Biochemist: What surface does this nanobody cover on its target, an HTH TetR-type domain-containing protein?

Structural biologist: A helical face, with acidic side chains beside a hydrophobic patch. The structures and binding changes here are all computational predictions, unconfirmed by measurement.

Biochemist: I'll number each chain sequentially, without an antibody scheme.

The target is: MKPSQAQKSEDKRNLILESGFNLVLRKGFVGVGLQEILKNCNVPKGSFYHHFESKEAFGCVLLEHYISDYEQRLEKLWSNDHSAQDKILSYFDAWIYDEQIQCGWAETCLIVKLAAEVSDLSEDMRLIMDTGTKWLVTKIAHLIEQGVQEGSVYIQAQAPDVAQVIYQMWLGAALLSKLQKDKTPLKQAMQATKFMLNRKS

The starting nanobody is: QVQLVESGGGLVQAGGSLRLSCAASGSTPNVFFEGWYRQAPGKQRELVATIFKYGAKNYADSVKGRFTISRDNAKNTVYLQMNSLKPEDTAVYYCRHLQLEGGSFKLYWGQGTQVTVSS

This is the structural model for those sequences.
Amino acid sequence: MKPSQAQKSEDKRNLILESGFNLVLRKGFVGVGLQEILKNCNVPKGSFYHHFESKEAFGCVLLEHYISDYEQRLEKLWSNDHSAQDKILSYFDAWIYDEQIQCGWAETCLIVKLAAEVSDLSEDMRLIMDTGTKWLVTKIAHLIEQGVQEGSVYIQAQAPDVAQVIYQMWLGAALLSKLQKDKTPLKQAMQATKFMLNRKS
Amino acid sequence: QVQLVESGGGLVQAGGSLRLSCAASGSTPNVFFEGWYRQAPGKQRELVATIFKYGAKNYADSVKGRFTISRDNAKNTVYLQMNSLKPEDTAVYYCRHLQLEGGSFKLYWGQGTQVTVSS
């Protein structure tokens, strides 16, 4: 059975996206050229514009692909009957280290890498990141609410506010971990997270 | 308000093809996520395919290379082309949209369409 024209086009598009993800993670969005992306994945130089209208359009699709993969990893991580606290802590354990990818999710976070760079450069890319992070915080807040209901989580503030502060702390910890080349900020964020989720009376 | 209506399900022989459609009524300018899920009897609902606003697509491993998700923005419709169908693909298929409305996320589900693949 021969692959269709649509399948061949999708395969090339995915190669370009994978190449771009790795380069953008290292160099940022502005610092990566289209020729570099295509060379890195051995795709002909003329092929980029068959798949993407512009570098910005590529950036938007790249961020969406990252969010989609992230979502799938979360669904797998949380598809069990563990307590809500265990699910929240397991998620942040993955920020520190995930055996399946042999690195931490903090280390590969495109939000940490790109948010400050592109927020003034591309409204569309900013909106994708803003919506994606808000959706993530919403899911964390639901898990906190579930934890309160089942007795595995204790908080002194509203669940959405606690989720937001925890997420902000982990973004800061990820940034500092990159600067220090050290996981200590992430481990400190983990201890603070455990404290914030166990605020009895 | 958004309402999702699936169509295109039915009975098909193994190796056959079906094309599911999910038509959305109402305004969807802030759709973040569109996708297809399926649920076989006695199993949990599982993700089949997703499509994002700017064209990112993803597929469950069990359907890669056989299923294709696409969107027609003029018709406000998302499609799932299902080729080389197997009995294991027998399930109720649900369309789902996630969108941001007035600062809040709204999750919309269709009522589902039955797909039955006979051996």
């Amino acid at each position: 059975m021969k692959p269709s024209q649509a399948q061949k086009s999708e395969d090339k598009r995915n190669l370009i996206l994978e190449s771009g993800f790795n380069l953008v993670l290292r160099k940022g969005f502005v610092g990566v050229g289209l020729q570099e992306i295509l060379k890195n994945c051995n795709v002909p130089k003329g092929s980029f514009y068959h798949h993407f209208e512009s570098k910005e359009a590529f950036g938007c699709v790249l961020l969406e692909h990252y969010i989609s993969d992230y979502e799938q990893r979360l669904e797998k991580l949380w598809s069990n009957d563990h307590s809500a606290q265990d699910k929240i802590l397991s998620y942040f354990d993955a920020w520190i280290y995930d055996e399946q990818i042999q690195c931490g999710w903090a280390e590969t976070c495109l939000i940490v890498k790109l948010a400050a760079e592109v927020s003034d450069l591309s409204e569309d890319m900013r909106l994708i990141m803003d919506t994606g992070t808000k959706w993530l915080v919403t899911k964390i807040a639901h898990l906190i609410e579930q934890g309160v209901q089942e007795g595995s989580v204790y908080i002194q503030a509203q669940a959405p506010d606690v989720a937001q502060v925890i997420y902000q702390m982990w973004l800061g910890a990820a940034l500092l971990s990159k600067l220090q080349k050290d996981k200590t900020p992430l481990k400190q964020a983990m201890q603070a997270t455990k404290f914030m989720l166990n605020r009895k009376s | 308000q958004v309402q999702l209506v699936e169509s295109g399900g039915g009975l098909v022989q193994a190796g056959g093809s079906l094309r599911l459609s999910c038509a959305a009524s109402g305004s969807t300018p802030n759709v973040f996520f569109e996708g297809w899920y399926r649920q076989a009897p006695g199993k949990q609902r599982e993700l089949v395919a997703t499509i994002f606003k700017y064209g990112a697509k993803n597929y469950a491993d069990s359907v890669k290379g056989r299923f294709t998700i696409s969107r027609d923005n003029a018709k406000n419709t998302v499609y799932l082309q299902m080729n080389s169908l197997k009995p294991e693909d027998t399930a109720v298929y649900y369309c789902r949209h996630l969108q941001l409305e007035g600062g809040s996320f709204k999750l919309y589900w269709g009522q589902g369409t039955q797909v039955t693949v006979s051996s």

Any binding benefit from Phe32→Leu in the nanobody's CDR1?

Structural biologist: None. It's predicted to be a large liability. Phe32 rests against the target's Ile67, Thr131 and Gly132, whereas the leucine variant finds no reliable binding mode. This patch may need a broad, flat ring.

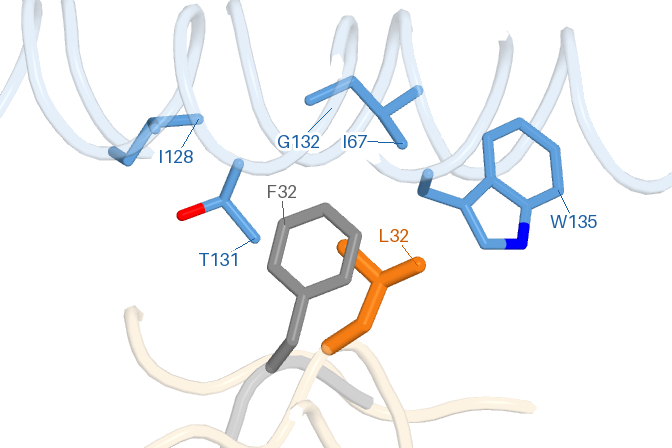
Phe32→Leu near target Ile67, Thr131 and Gly132, with the old side chain gray, the new one orange and target residues blue. Each close-up shows one of several predicted models, with close polar atoms joined by dashes; only those that persist from model to model count as bonds in the text.

Biochemist: Is Thr50→Leu + Gly55→Tyr, in CDR2, better, worse or the same as the starting design?

Structural biologist: Much worse, by prediction. Thr50 only grazes target Ser68, while Gly55's backbone hydrogen-bonds to target Arg13 and Glu64. The variant can't be placed with confidence. Added bulk could be responsible at either position.

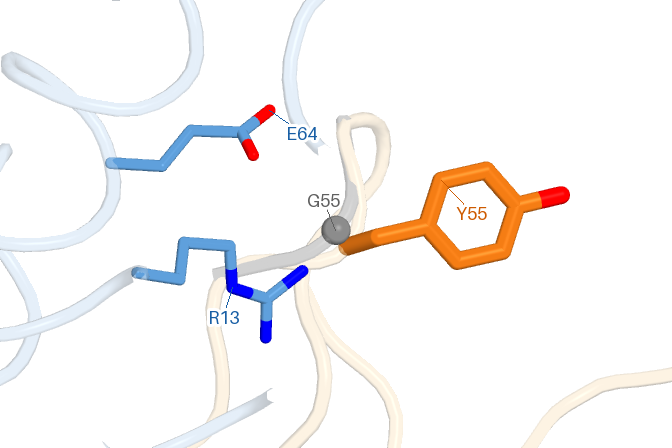
Gly55→Tyr beside target Arg13 and Glu64.

Biochemist: Would Gly55→Phe alone be a step backward?

Structural biologist: Yes, predicted binding worsens sharply, and again no dependable complex emerges. Both variants with a ring here fail, suggesting that this turn needs glycine's small size or backbone freedom to approach target Glu64.

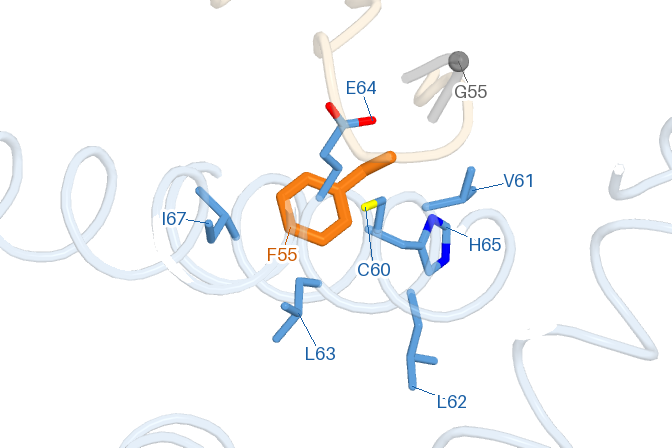
Gly55→Phe laid onto the earlier design's pose, near target Glu64 and His65.

Biochemist: What happens if we go with Tyr59→Lys + Phe105→Tyr?

Structural biologist: Modelled binding gets far weaker. Tyr59 in CDR2 just brushes target Gln72, while Phe105 in CDR3 lies against target Thr131, Lys134 and Trp135. The variant has no convincing placement, and I can't separate the new charge from the added hydroxyl.

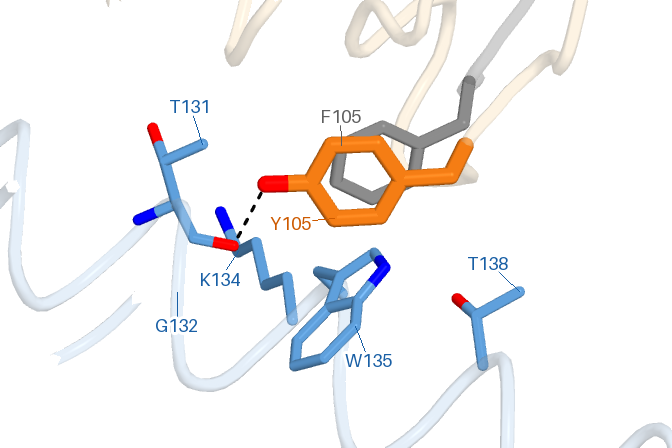
Phe105→Tyr near target Thr131, Lys134 and Trp135.

Biochemist: What happens when the binder carries Tyr59→Phe?

Structural biologist: Predicted binding stays about level. Either ring only skims target Gln72, so the hydroxyl seems dispensable. We keep the starting sequence as the working design.

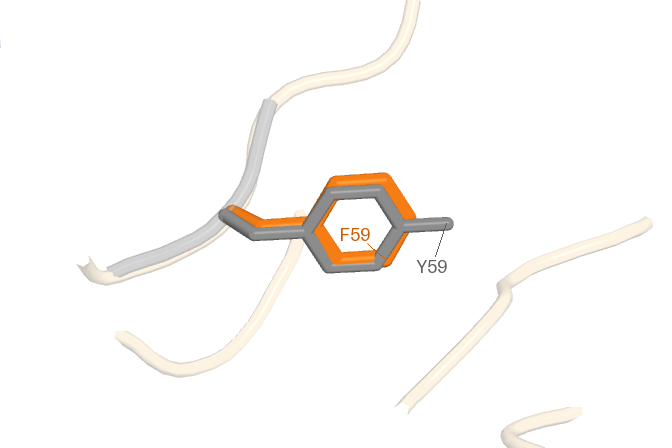
Tyr59→Phe, with no target residue close enough to draw.

Biochemist: Any benefit from Gly103→Arg in CDR3?

Structural biologist: Yes, a predicted benefit, and it joins the working design. Neither glycine nor arginine makes lasting contact with the target here, so the contacts don't explain the gain.

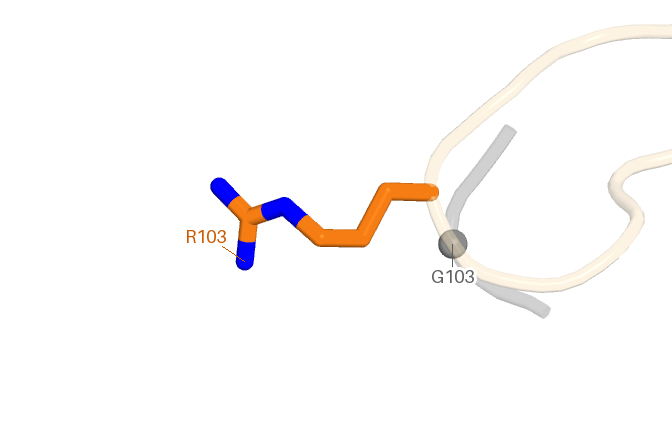
Gly103→Arg, with no target residue near enough to show.

Biochemist: How does Phe105→Val compare with that working design?

Structural biologist: It's predicted to be much better, so we carry it forward. Valine keeps the packing against target Lys134 and Trp135 but gives up Thr131. Elsewhere, the nanobody's Phe32 gains contact with Ile128, its Phe33 meets Trp135, and its framework Tyr37 hydrogen-bonds to Glu75. The smaller side chain may let the whole binder settle more snugly.

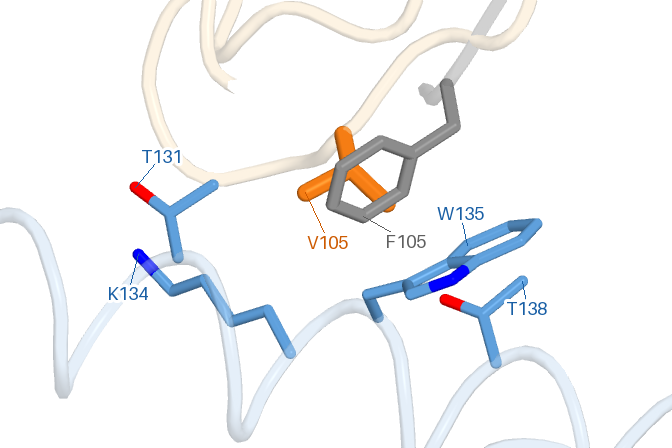
Phe105→Val beside target Thr131, Lys134, Trp135 and Thr138.

Biochemist: Would Asn30→Arg in CDR1 set us back?

Structural biologist: Yes, computed binding worsens greatly. Neither residue holds a steady contact with the target. The nanobody's Phe32 loses touch with Gly132, although its Tyr37 gains a hydrogen bond to Glu71. An indirect effect on the loop is plausible, but these shifts don't readily explain so large a drop.

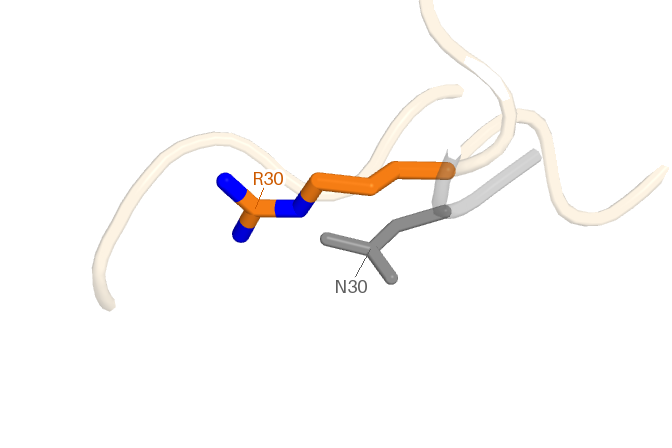
Asn30→Arg, with no target residue within drawing range.

Biochemist: What if we go with Leu107→Lys in CDR3?

Structural biologist: Binding is expected to get much weaker. Leu107 lies against target Trp135. With lysine, the nanobody adopts a different pose, where the new side chain forms salt bridges with target Glu56 and Asp124. Those apparently don't compensate for leaving the original arrangement.

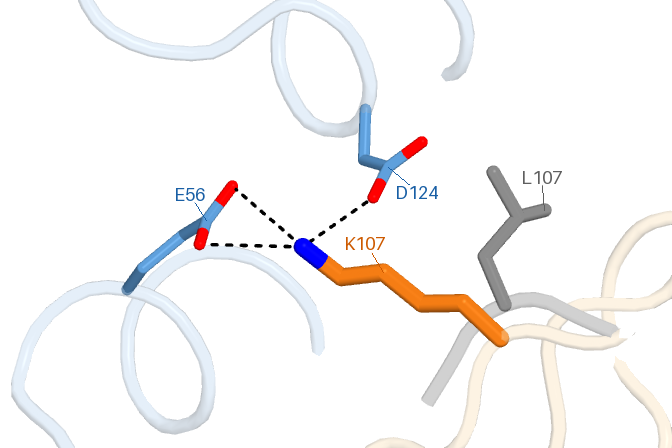
Leu107→Lys near target Glu56 and Asp124, with the old binder laid onto the new pose.

Biochemist: What happens to binding with Phe32→Val + Tyr54→Asn?

Structural biologist: It deteriorates badly in the prediction, leaving no trustworthy pose. Phe32 covers target Ile67, Ile128, Thr131 and Gly132. Tyr54, in CDR2, nestles against target Cys60, Glu64, Asp124 and Ile128, hydrogen-bonding to Asp124 and, through its backbone, Glu64. Losing both rings probably removes much of the packing, though their shares are unknown.

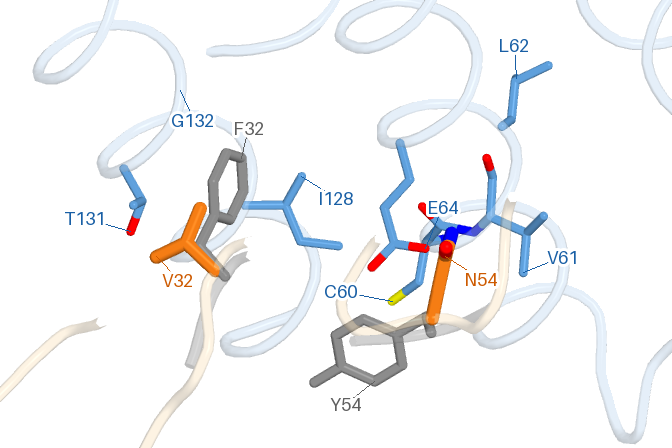
Phe32→Val + Tyr54→Asn laid onto the earlier design's pose, near target Cys60, Glu64, Ile128 and Thr131.

Biochemist: Any benefit from Tyr59→Val + Arg103→Asn?

Structural biologist: Yes, a computed gain, and both enter the working design. By this step Tyr59 has a backbone hydrogen bond to target Gln72, which valine reduces to a glancing contact. Arg103 has one to target Lys134, which asparagine preserves. Removing a positive charge near that lysine might help, but neither mutation can be credited alone.

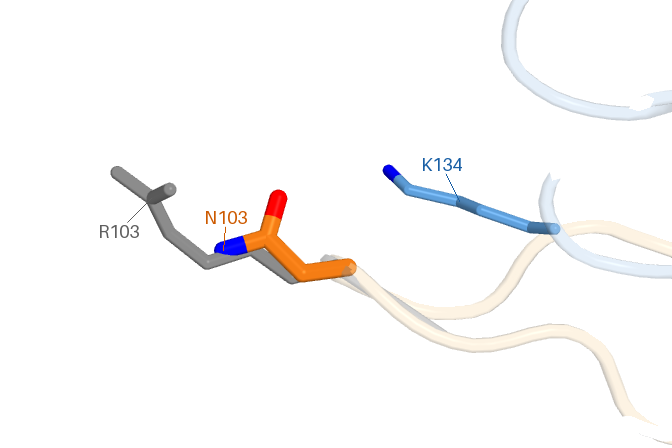
Arg103→Asn beside target Lys134.

Biochemist: Is Tyr54→Glu better, worse or the same?

Structural biologist: Far worse, as modelled. The nanobody shifts to another pose, with the glutamate against target Ser68 and the tyrosine's contacts gone. A carboxylate would probably be repelled by target Glu64 and Asp124, and it can't reproduce the ring's packing.

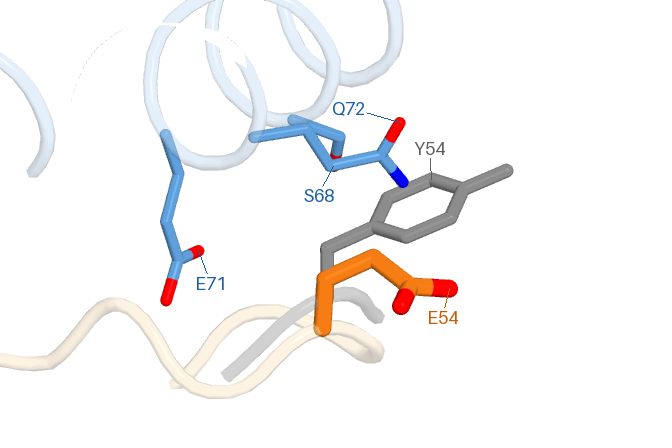
Tyr54→Glu near target Ser68, Glu71 and Gln72, with the old binder laid onto the new pose.

Biochemist: Would Thr50→Ser be a step backward?

Structural biologist: Yes, predicted binding worsens. Threonine now grazes target Glu71, while serine grazes Ser68. The nanobody's Tyr37 loses its hydrogen bond and packing with Glu75, its Phe32 trades Gly132 for Trp135, and its Gly55 gains a backbone bond to Arg13. Threonine's methyl group may help set how the binder sits.

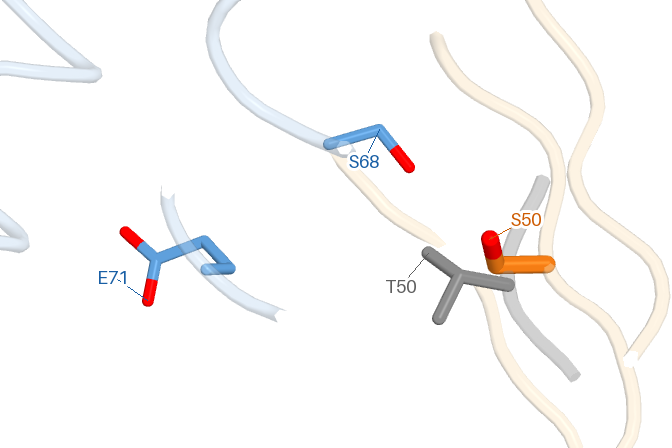
Thr50→Ser near target Ser68 and Glu71.

Biochemist: What happens if we choose Leu107→Val?

Structural biologist: Modelled binding gets weaker. Valine no longer holds contact with target Trp135, and the nanobody's Asn103 loses its backbone bond to Lys134. Together with the lysine result, this suggests that position 107 needs both a nonpolar tip and enough reach.

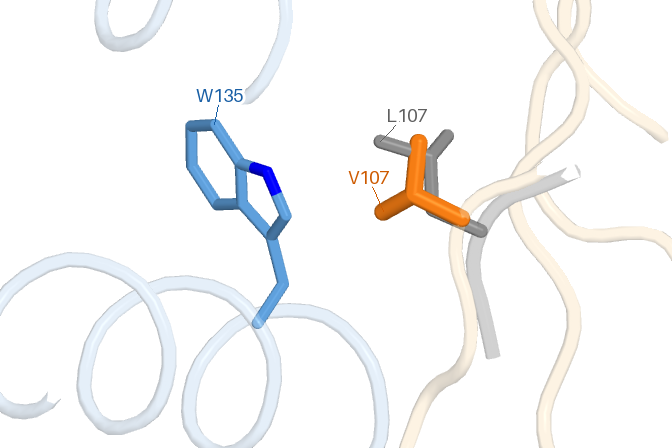
Leu107→Val near target Trp135.

Biochemist: What happens when the binder carries Tyr54→Arg?

Structural biologist: Predicted binding deteriorates sharply. Arginine keeps the contacts with target Cys60 and Glu64 and adds a salt bridge to Glu64, but abandons Asp124 and Ile128. The nanobody's Lys53, Gly55 and Ala56 also lose their backbone bonds to Glu64. With both charges faring poorly, tyrosine's shape and hydrogen bonding seem to be what matters.

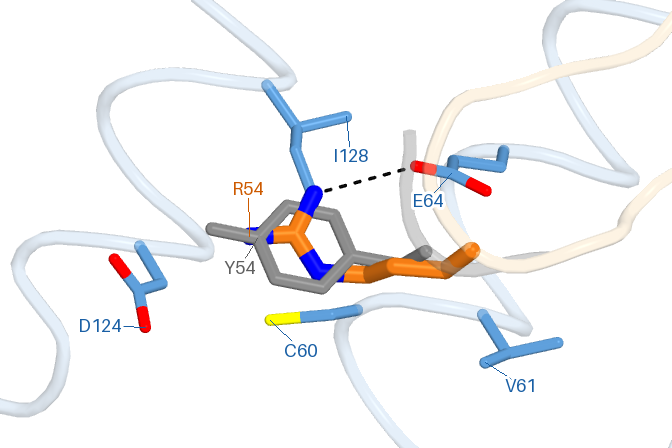
Tyr54→Arg near target Cys60, Glu64, Asp124 and Ile128.

Biochemist: Which design comes out best overall?

Structural biologist: The one carrying Tyr59→Val + Gly103→Asn + Phe105→Val. It's predicted to bind far better than the start, with a confidently modelled interface.

Its sequence is: QVQLVESGGGLVQAGGSLRLSCAASGSTPNVFFEGWYRQAPGKQRELVATIFKYGAKNVADSVKGRFTISRDNAKNTVYLQMNSLKPEDTAVYYCRHLQLEGNSVKLYWGQGTQVTVSS

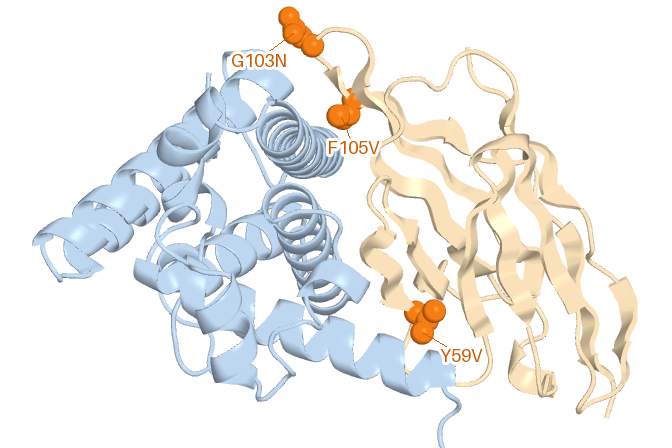
The final complex, with the target pale blue, the binder pale orange and side chains that differ from the start as orange spheres.

Biochemist: So what does this target want from a binder?

Structural biologist: The predictions favor phenylalanine at binder position 32, over the patch around target Ile67 and Ile128, and tyrosine at 54, reaching Asp124. They favor glycine at 55, in a turn whose backbone grips target Glu64, and threonine over serine at 50. Against target Trp135, they favor a compact valine at 105 and the longer leucine at 107.

The modelled interface also includes the binder's Phe33 and Leu98 on Trp135, Phe52 on Ile67, Asn58 bonding to Ser68 and Gln72, Tyr37 bonding to Glu75, and Arg96 pairing with Glu71, though no step varies these. Valine at 59 and asparagine at 103 are supported only as a pair.

The predictions argue against shrinking 32 or 107, putting a ring at 55 or arginine at 30, and introducing charge at 54 or 107. Even on this acidic face, a new salt bridge appears a poor trade for well-fitted packing and backbone hydrogen bonds.